A binder for this site on FliS, a flagellar protein from Sulfobacillus, had to meet two chemical demands at once. The site's helices presented nonpolar side chains, which favor burial, beside charged and polar groups, which need water or a hydrogen-bonding partner.

Target sequence: MRRGNIFMDMDASLSAYQQSQVLSDNPDYLGRELYRAVYRDLLSMKSALEQQKWDQLVNQGTHAQWIISALHDVADTSTRAGQDFKTLHRGLWEYLNDIMRRHDSKTLEEVTQVVVDLIHQLDQRLSVSDNRQVAGLGWSG

Starting nanobody (VHH) sequence: QLQLVESGGGLVQAGGSMRLSCAASRNVLGYSVGWHRQAPGKQRELVAKILFPITDYADSVKGRFTISRDNTKNTVYLQMNSLKVEDTAVYYCAAFNMVYDYDYWGQGTQVTVSS

The two are predicted to dock like this:
Amino acid sequence: MRRGNIFMDMDASLSAYQQSQVLSDNPDYLGRELYRAVYRDLLSMKSALEQQKWDQLVNQGTHAQWIISALHDVADTSTRAGQDFKTLHRGLWEYLNDIMRRHDSKTLEEVTQVVVDLIHQLDQRLSVSDNRQVAGLGWSG
Amino acid sequence: QLQLVESGGGLVQAGGSMRLSCAASRNVLGYSVGWHRQAPGKQRELVAKILFPITDYADSVKGRFTISRDNTKNTVYLQMNSLKVEDTAVYYCAAFNMVYDYDYWGQGTQVTVSS
């Protein structure tokens, strides 16, 4: 295995995220940062579709899928919110695959809107928590 | 605040079909949107839900009911085929926000299946 950049070290990034859930007061912060990383991949995929750069499309799409898989695997299925997070991440993963296979720009727009919406909602929750303790989230802790 | 308005209910004969609509006041693509029903004297039960491209159904309606959505209209549909008298209920649309962990509910629409 080659090391030297974040794309090749996905397991280390996932492990750091999982450890932070145990040690962190605010797992929403790390979740938001992972969705922001997915968003950057989606922007690169949009550029790749427009420029017909298929290697870039697949490279960024699979990196996004790795992040989504990590979020899927750590969801707390003992809660309703965690079950729905797990289901959402499965759907995102499937749509990312469809985008890479069919070059489907409409699906890319829909996936991007979901991710932007999640970032926005986490931003709002994090702004409130600046003044108080983190409480009851649908994430695996 | 998210608003949900159900429509499409009414009277239908057993074996017939009906389509319910749930119009949302904003985009609900990242919400878990479900149809629930409550028959007289019974508890409310989940019938079908859609979350992004993933759908799930109660066993009692699999193969007869289909949930779908049109994101350009912020609308979720429940197509009900091969209706049975047992399907008679008030049908409610609900949207679950998994980040904030709570539901928004519509006012309900009556479906009556006559034999």
């Amino acid at each position: 295995m080659r090391r030297g950049n974040i794309f090749m070290d996905m397991d280390a990034s996932l492990s750091a995220y999982q450890q932070s859930q145990v040690l962190s007061d605010n797992p929403d912060y790390l979740g938001r940062e992972l969705y922001r990383a997915v968003y950057r991949d989606l922007l690169s995929m949009k550029s790749a579709l427009e420029q017909q750069k298929w290697d870039q499309l697949v490279n960024q799409g699979t990196h996004a899928q790795w992040i989504i898989s990590a979020l899927h695997d750590v969801a707390d299925t003992s809660t309703r919110a965690g079950q729905d997070f797990k289901t959402l991440h499965r759907g995102l993963w499937e749509y990312l695959n469809d985008i890479m296979r069919r070059h489907d720009s409409k699906t890319l727009e829909e996936v991007t809107q979901v991710v932007v919406d999640l970032i926005h909602q986490l931003d709002q929750r994090l702004s409130v928590s600046d003044n108080r303790q983190v409480a009851g989230l649908g994430w695996s802790g | 605040q998210l608003q949900l308005v159900e429509s499409g209910g009414g009277l239908v004969q057993a074996g017939g079909s009906m389509r319910l609509s749930c119009a949302a006041s904003r985009n609900v693509l990242g919400y878990s949107v479900g149809w629930h029903r409550q028959a007289p004297g019974k508890q409310r039960e989940l019938v079908a839900k859609i979350l992004f491209p993933i759908t799930d159904y109660a066993d009692s309606v699999k193969g007869r009911f289909t949930i779908s959505r049109d994101n350009t209209k912020n609308t979720v549909y429940l197509q009900m085929n091969s209706l049975k008298v047992e399907d008679t209920a008030v049908y409610y649309c609900a949207a679950f926000n998994m980040v904030y962990d709570y539901d928004y509910w519509g006012q309900g629409t009556q479906v009556t299946v006559s034999s």

All complexes were modeled and all binding outcomes predicted, with nothing measured. Residues were numbered sequentially along each chain, without an antibody numbering scheme. Each variant was built on the current lead, initially the starting nanobody.

## Met98Pro

Met98Pro reduced predicted target engagement relative to the current lead. In CDR3, methionine had rested against the target's Ala81, Asp84, Phe85 and Leu88. Proline kept the first three contacts but fell short of Leu88. Its shorter reach, and perhaps its constrained backbone, probably accounted for the decline.

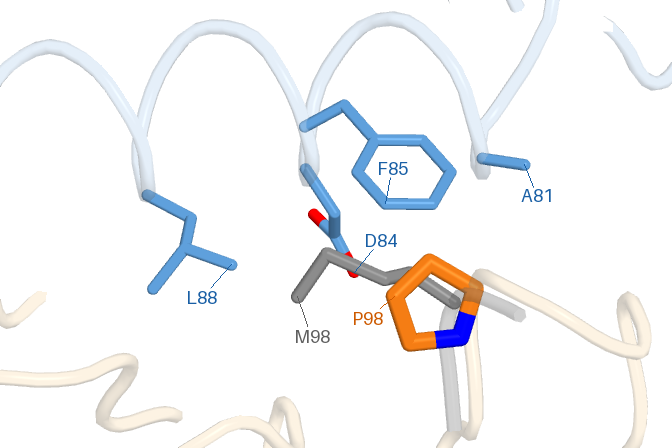
Met98Pro, with the old side chain gray, the new one orange, and target Ala81, Asp84, Phe85 and Leu88 blue. The close-ups each come from a single predicted structure, whose polar contacts are dashed; the description keeps to bonds found in a majority of the models.

## Leu51Phe and Tyr100Phe

Binding was modeled for Leu51Phe with Tyr100Phe, which hurt it greatly. Phe51 in CDR2 retained leucine's contacts with target Asp84, Thr87 and Leu88, while Phe100 in CDR3 added target Gln121 and Gln124 to Arg125. However, binder Lys49 lost its salt bridge to Asp84. The bulkier ring at 51 may have disturbed its neighbors, though neither substitution was tested alone.

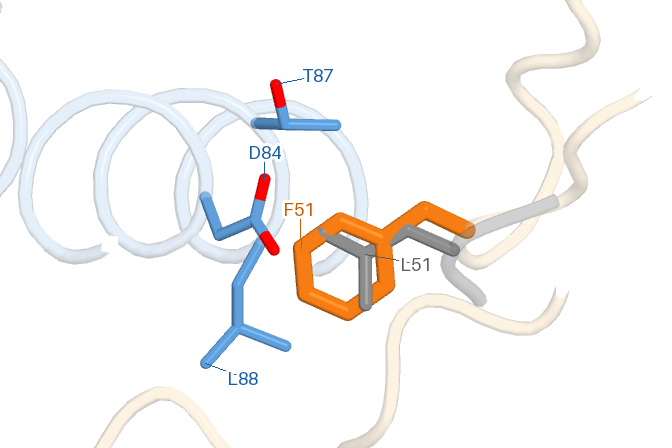
Leu51Phe beside target Asp84, Thr87 and Leu88.

## Met98Trp

Predicted affinity following Met98Trp fell far below that of the current lead. The variant could not be placed reliably on FliS, leaving no contacts to interpret. A rigid indole may not have fitted where flexible methionine had lain.

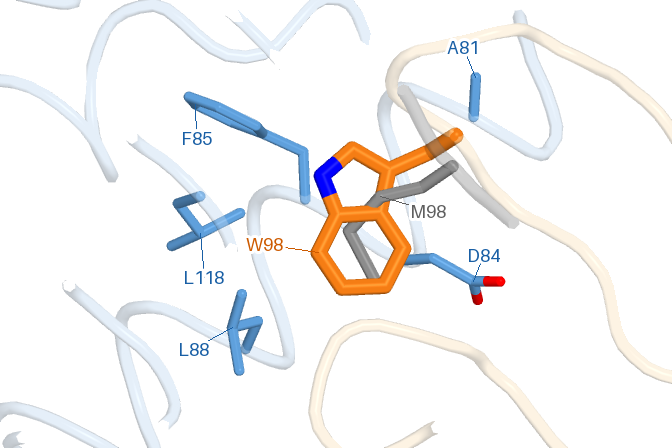
Met98Trp with target Ala81, Asp84, Phe85, Leu88 and Leu118.

## Phe52Tyr and Phe96Tyr

Phe52Tyr with Phe96Tyr left predicted engagement comparable to the current lead's. In CDR2, Tyr52 kept target Tyr95 and Val114 but exchanged the nonpolar Leu88, Leu92 and Val111 for Glu110. In CDR3, Tyr96 added a hydrogen bond to the backbone of target Ala81. A loss at one position may have offset a gain at the other.

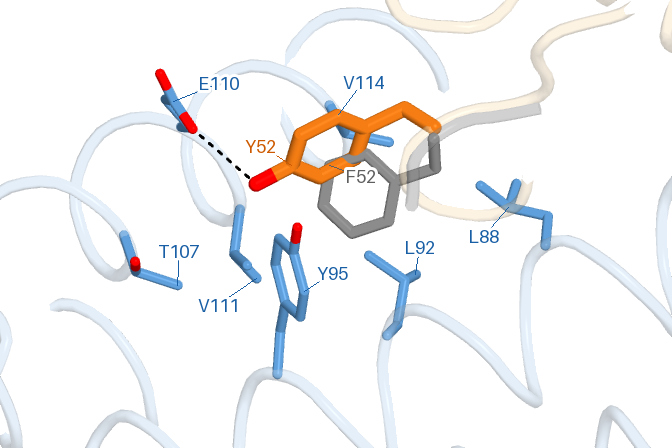
Phe52Tyr among target Leu88, Leu92, Tyr95, Glu110, Val111 and Val114.

## Phe96Trp

Binding was computed for Phe96Trp, which weakened it severely. Phenylalanine had lain against target Arg80, Ala81 and Asp84, whereas tryptophan yielded no trustworthy bound arrangement. The double ring was plausibly too wide for this spot.

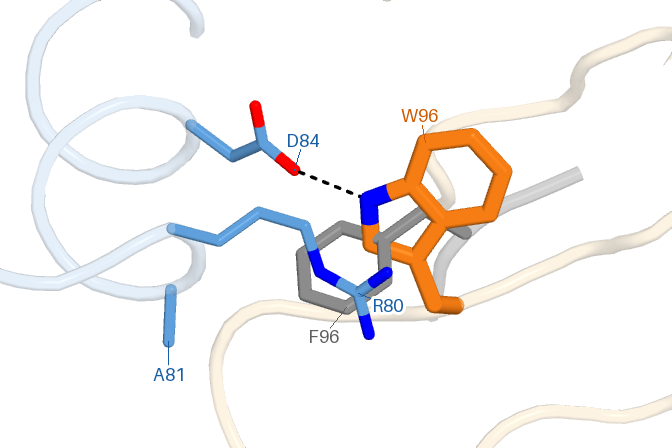
Phe96Trp near target Arg80, Ala81 and Asp84.

## Leu29Tyr and Phe96Met

Following Leu29Tyr and Phe96Met, expected affinity dropped sharply against the current lead. Tyr29 in CDR1 extended beyond target Val114 to Gln113 and Asp117, and Met96 kept phenylalanine's partners. Elsewhere, binder Phe52 lost target Leu88, and binder Met98 lost target Ala81. The added contacts may have come at the expense of existing packing, but the individual effects could not be separated.

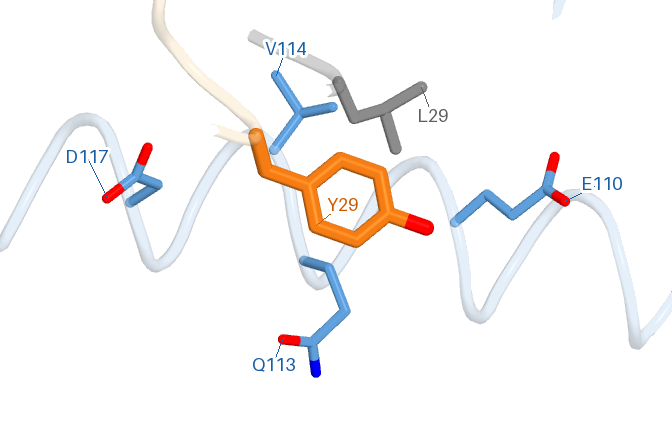
Leu29Tyr with target Glu110, Gln113, Val114 and Asp117.

## Phe52Trp and Tyr100Leu

Phe52Trp with Tyr100Leu had little effect on predicted engagement, and the current lead stood. Trp52 preserved phenylalanine's contacts and added target Gly91, while Leu100 still met target Arg125. Binder Leu51 and Ile54 lost touch with target Leu88 and Gly91, respectively, suggesting that packing was merely redistributed.

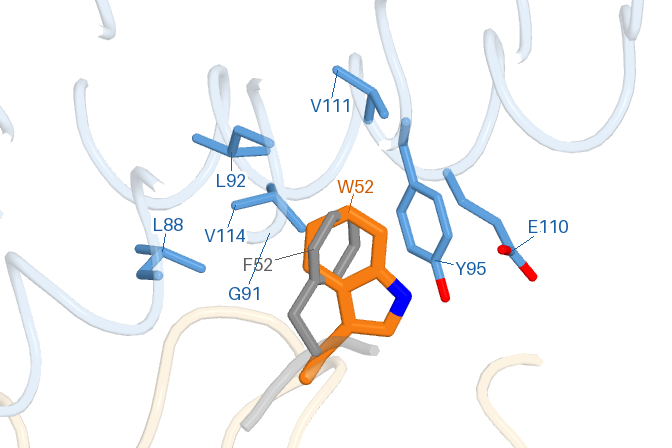
Phe52Trp among target Leu88, Gly91, Leu92, Tyr95, Val111 and Val114.

## Phe96Tyr

Binding was modeled for Phe96Tyr alone, which helped it, and this variant became the current lead. The ring stayed against target Arg80, Ala81 and Asp84 and gained a hydrogen bond to the Ala81 backbone, the likely source of the benefit. This implied that Phe52Tyr had been a liability in the earlier pair.

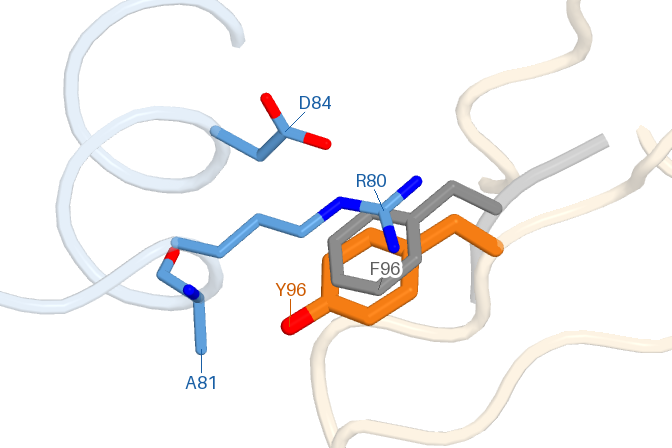
Phe96Tyr beside target Arg80, Ala81 and Asp84.

## Pro53Gln

Predicted affinity rose following Pro53Gln, which joined Tyr96 in the current lead. Like proline, this CDR2 glutamine contacted target Gly91 and Tyr95, but it also hydrogen-bonded to the Gly91 backbone. Binder Tyr100 gained a bond to the backbone of target Gln121 as well. Supplying a hydrogen-bond donor, which proline lacks, probably contributed.

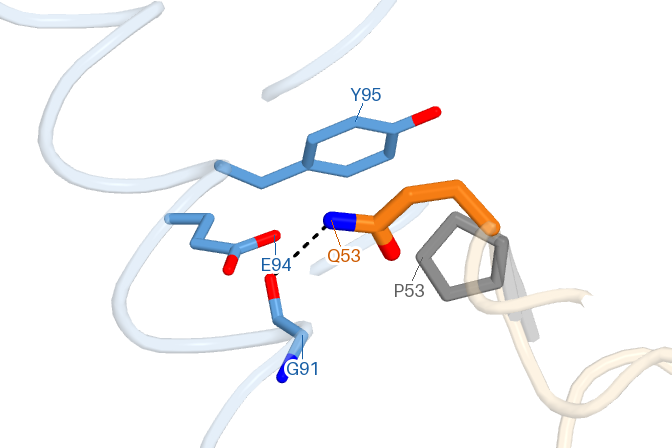
Pro53Gln with target Gly91, Glu94 and Tyr95.

## Ser32Asn

Ser32Asn greatly reduced predicted engagement relative to the current lead. The CDR1 serine had only grazed target Asp84, and asparagine formed a hydrogen bond to it. Yet binder Gln53 lost its bond to target Gly91, and binder Phe52 left target Glu110 and Val111. Accommodating the longer side chain may have displaced CDR2.

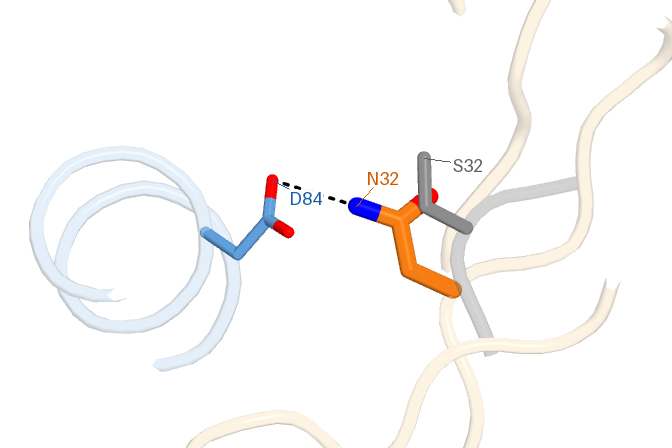
Ser32Asn next to target Asp84.

## Met98Val

Binding was computed for Met98Val, which hurt it. Valine still touched target Asp84 and Phe85 but, like proline, missed Leu88, again suggesting that reach mattered. Binder Phe52 also lost some packing, and a salt bridge gained between binder Lys49 and target Asp84 did not compensate.

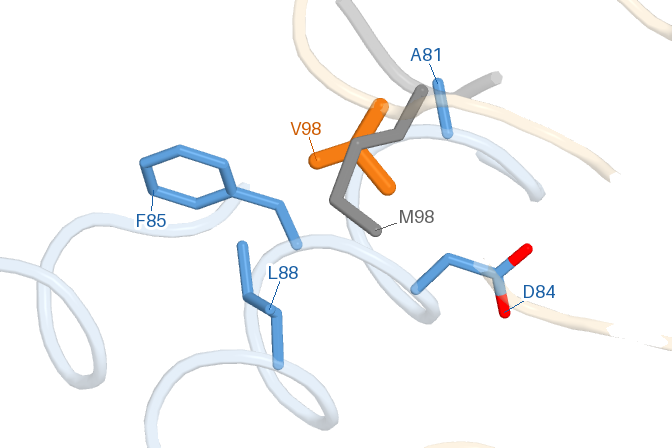
Met98Val with target Ala81, Asp84, Phe85 and Leu88.

## Ser32Thr and Phe52Leu

Expected affinity increased following Ser32Thr and Phe52Leu, and both entered the current lead. Thr32 hydrogen-bonded to target Asp84, and this time binder Gln53 kept its bond to target Gly91 and added one to Tyr95. Leu52 covered target Leu88, Gly91, Leu92 and Tyr95 while giving up Glu110, Val111 and Val114. Compact side chains may have let both loops settle, although neither substitution could be credited alone.

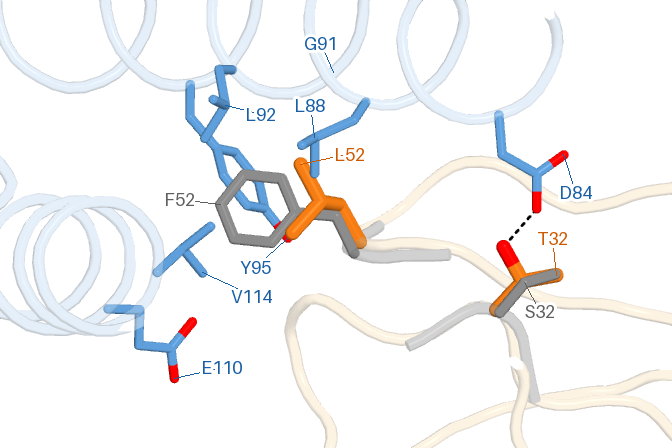
Ser32Thr and Phe52Leu with target Asp84, Leu88, Gly91, Leu92 and Tyr95.

## Asn97Thr

Asn97Thr left predicted engagement far below the current lead's. Both residues hydrogen-bonded to target Gln121, so that contact did not explain the result. Their CDR3 neighbors changed, however: Tyr96 lost its bond and packing with target Ala81, and Met98 lost target Asp84. Threonine's branching close to the backbone may have reshaped the loop.

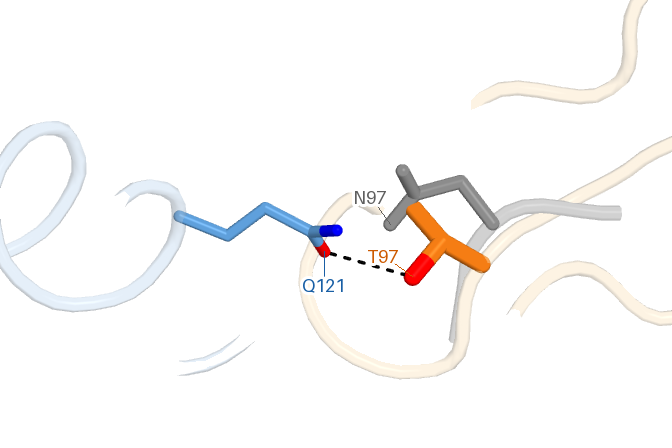
Asn97Thr beside target Gln121.

## Tyr96Asp and Met98Tyr

Binding was modeled for Tyr96Asp with Met98Tyr, which hurt it badly. Asp96 formed a salt bridge with target Arg80, but gave up the ring's packing and Ala81 bond and brought negative charge near target Asp84. Tyr98 contacted target Phe85, Leu88 and Leu118 and hydrogen-bonded to target Tyr35. Repulsion and lost packing at 96, bulk at 98, or both could have been responsible.

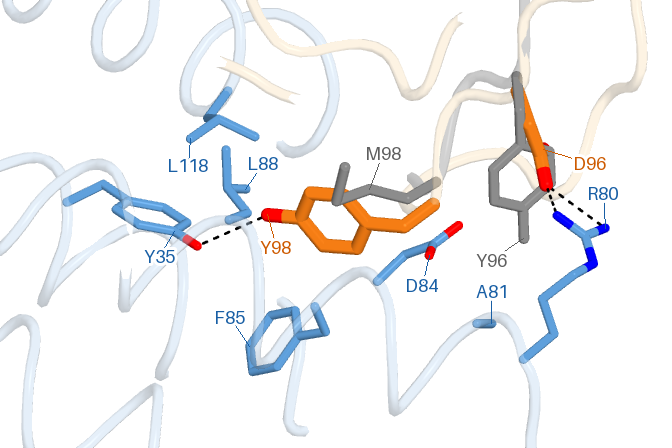
Tyr96Asp and Met98Tyr with target Tyr35, Arg80, Asp84, Phe85, Leu88 and Leu118.

## Gln53Met and Val99Trp

Following Gln53Met and Val99Trp, predicted affinity decreased steeply from the current lead's. Met53 touched only target Tyr95, forfeiting glutamine's hydrogen bonds to Gly91, Glu94 and Tyr95. Trp99 in CDR3 added target Phe85 and Leu122 but lost valine's backbone bond to Arg125. The binder shifted on FliS, possibly because of the missing bonds, the added bulk, or both.

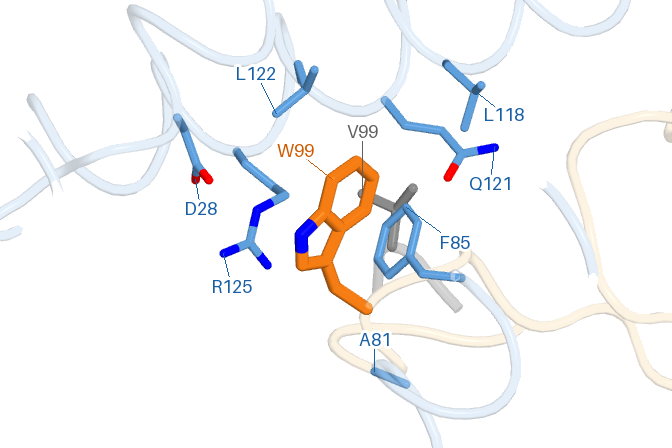
Val99Trp among target Phe85, Leu118, Gln121, Leu122 and Arg125.

## The final lead

The best design carried Ser32Thr, Phe52Leu, Pro53Gln and Phe96Tyr. It was predicted to bind far better than the starting nanobody, and its interface was modeled with confidence.

Final sequence: QLQLVESGGGLVQAGGSMRLSCAASRNVLGYTVGWHRQAPGKQRELVAKILLQITDYADSVKGRFTISRDNTKNTVYLQMNSLKVEDTAVYYCAAYNMVYDYDYWGQGTQVTVSS

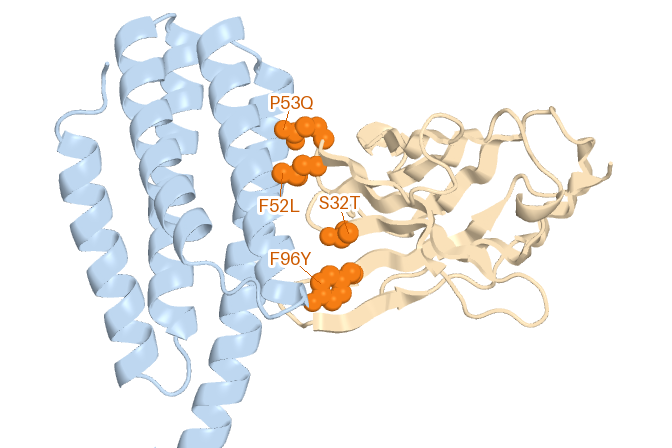
The final complex, with FliS pale blue, the binder pale orange, and side chains that differ from the start as orange spheres.

## What FliS asked of a binder

In CDR3, the predictions favored tyrosine at 96, lying against target Arg80 and Asp84 while bonding to the Ala81 backbone. They preferred asparagine to threonine at 97, and a long, flexible methionine at 98 that reached target Leu88. Binder Val99 and Tyr100 covered target Gln121 and Arg125, and binder Asp103 paired with target Arg80.

In CDR2, they favored a hydrophobic residue at 52 against target Leu88 and Leu92, and glutamine at 53 for hydrogen bonding around target Gly91. Leucine sufficed at 52 when accompanied by a small polar threonine at 32 in CDR1, facing target Asp84.

The predictions argued against tryptophan at 96 or 98, short side chains at 98, asparagine at 32 and probably tyrosine at 52. Negative charge at 96 and larger aromatics at 29, 51 or 99 were also suspect, though seen only in pairs. A new hydrogen bond or salt bridge tended to help only when the surrounding loops kept their main contacts.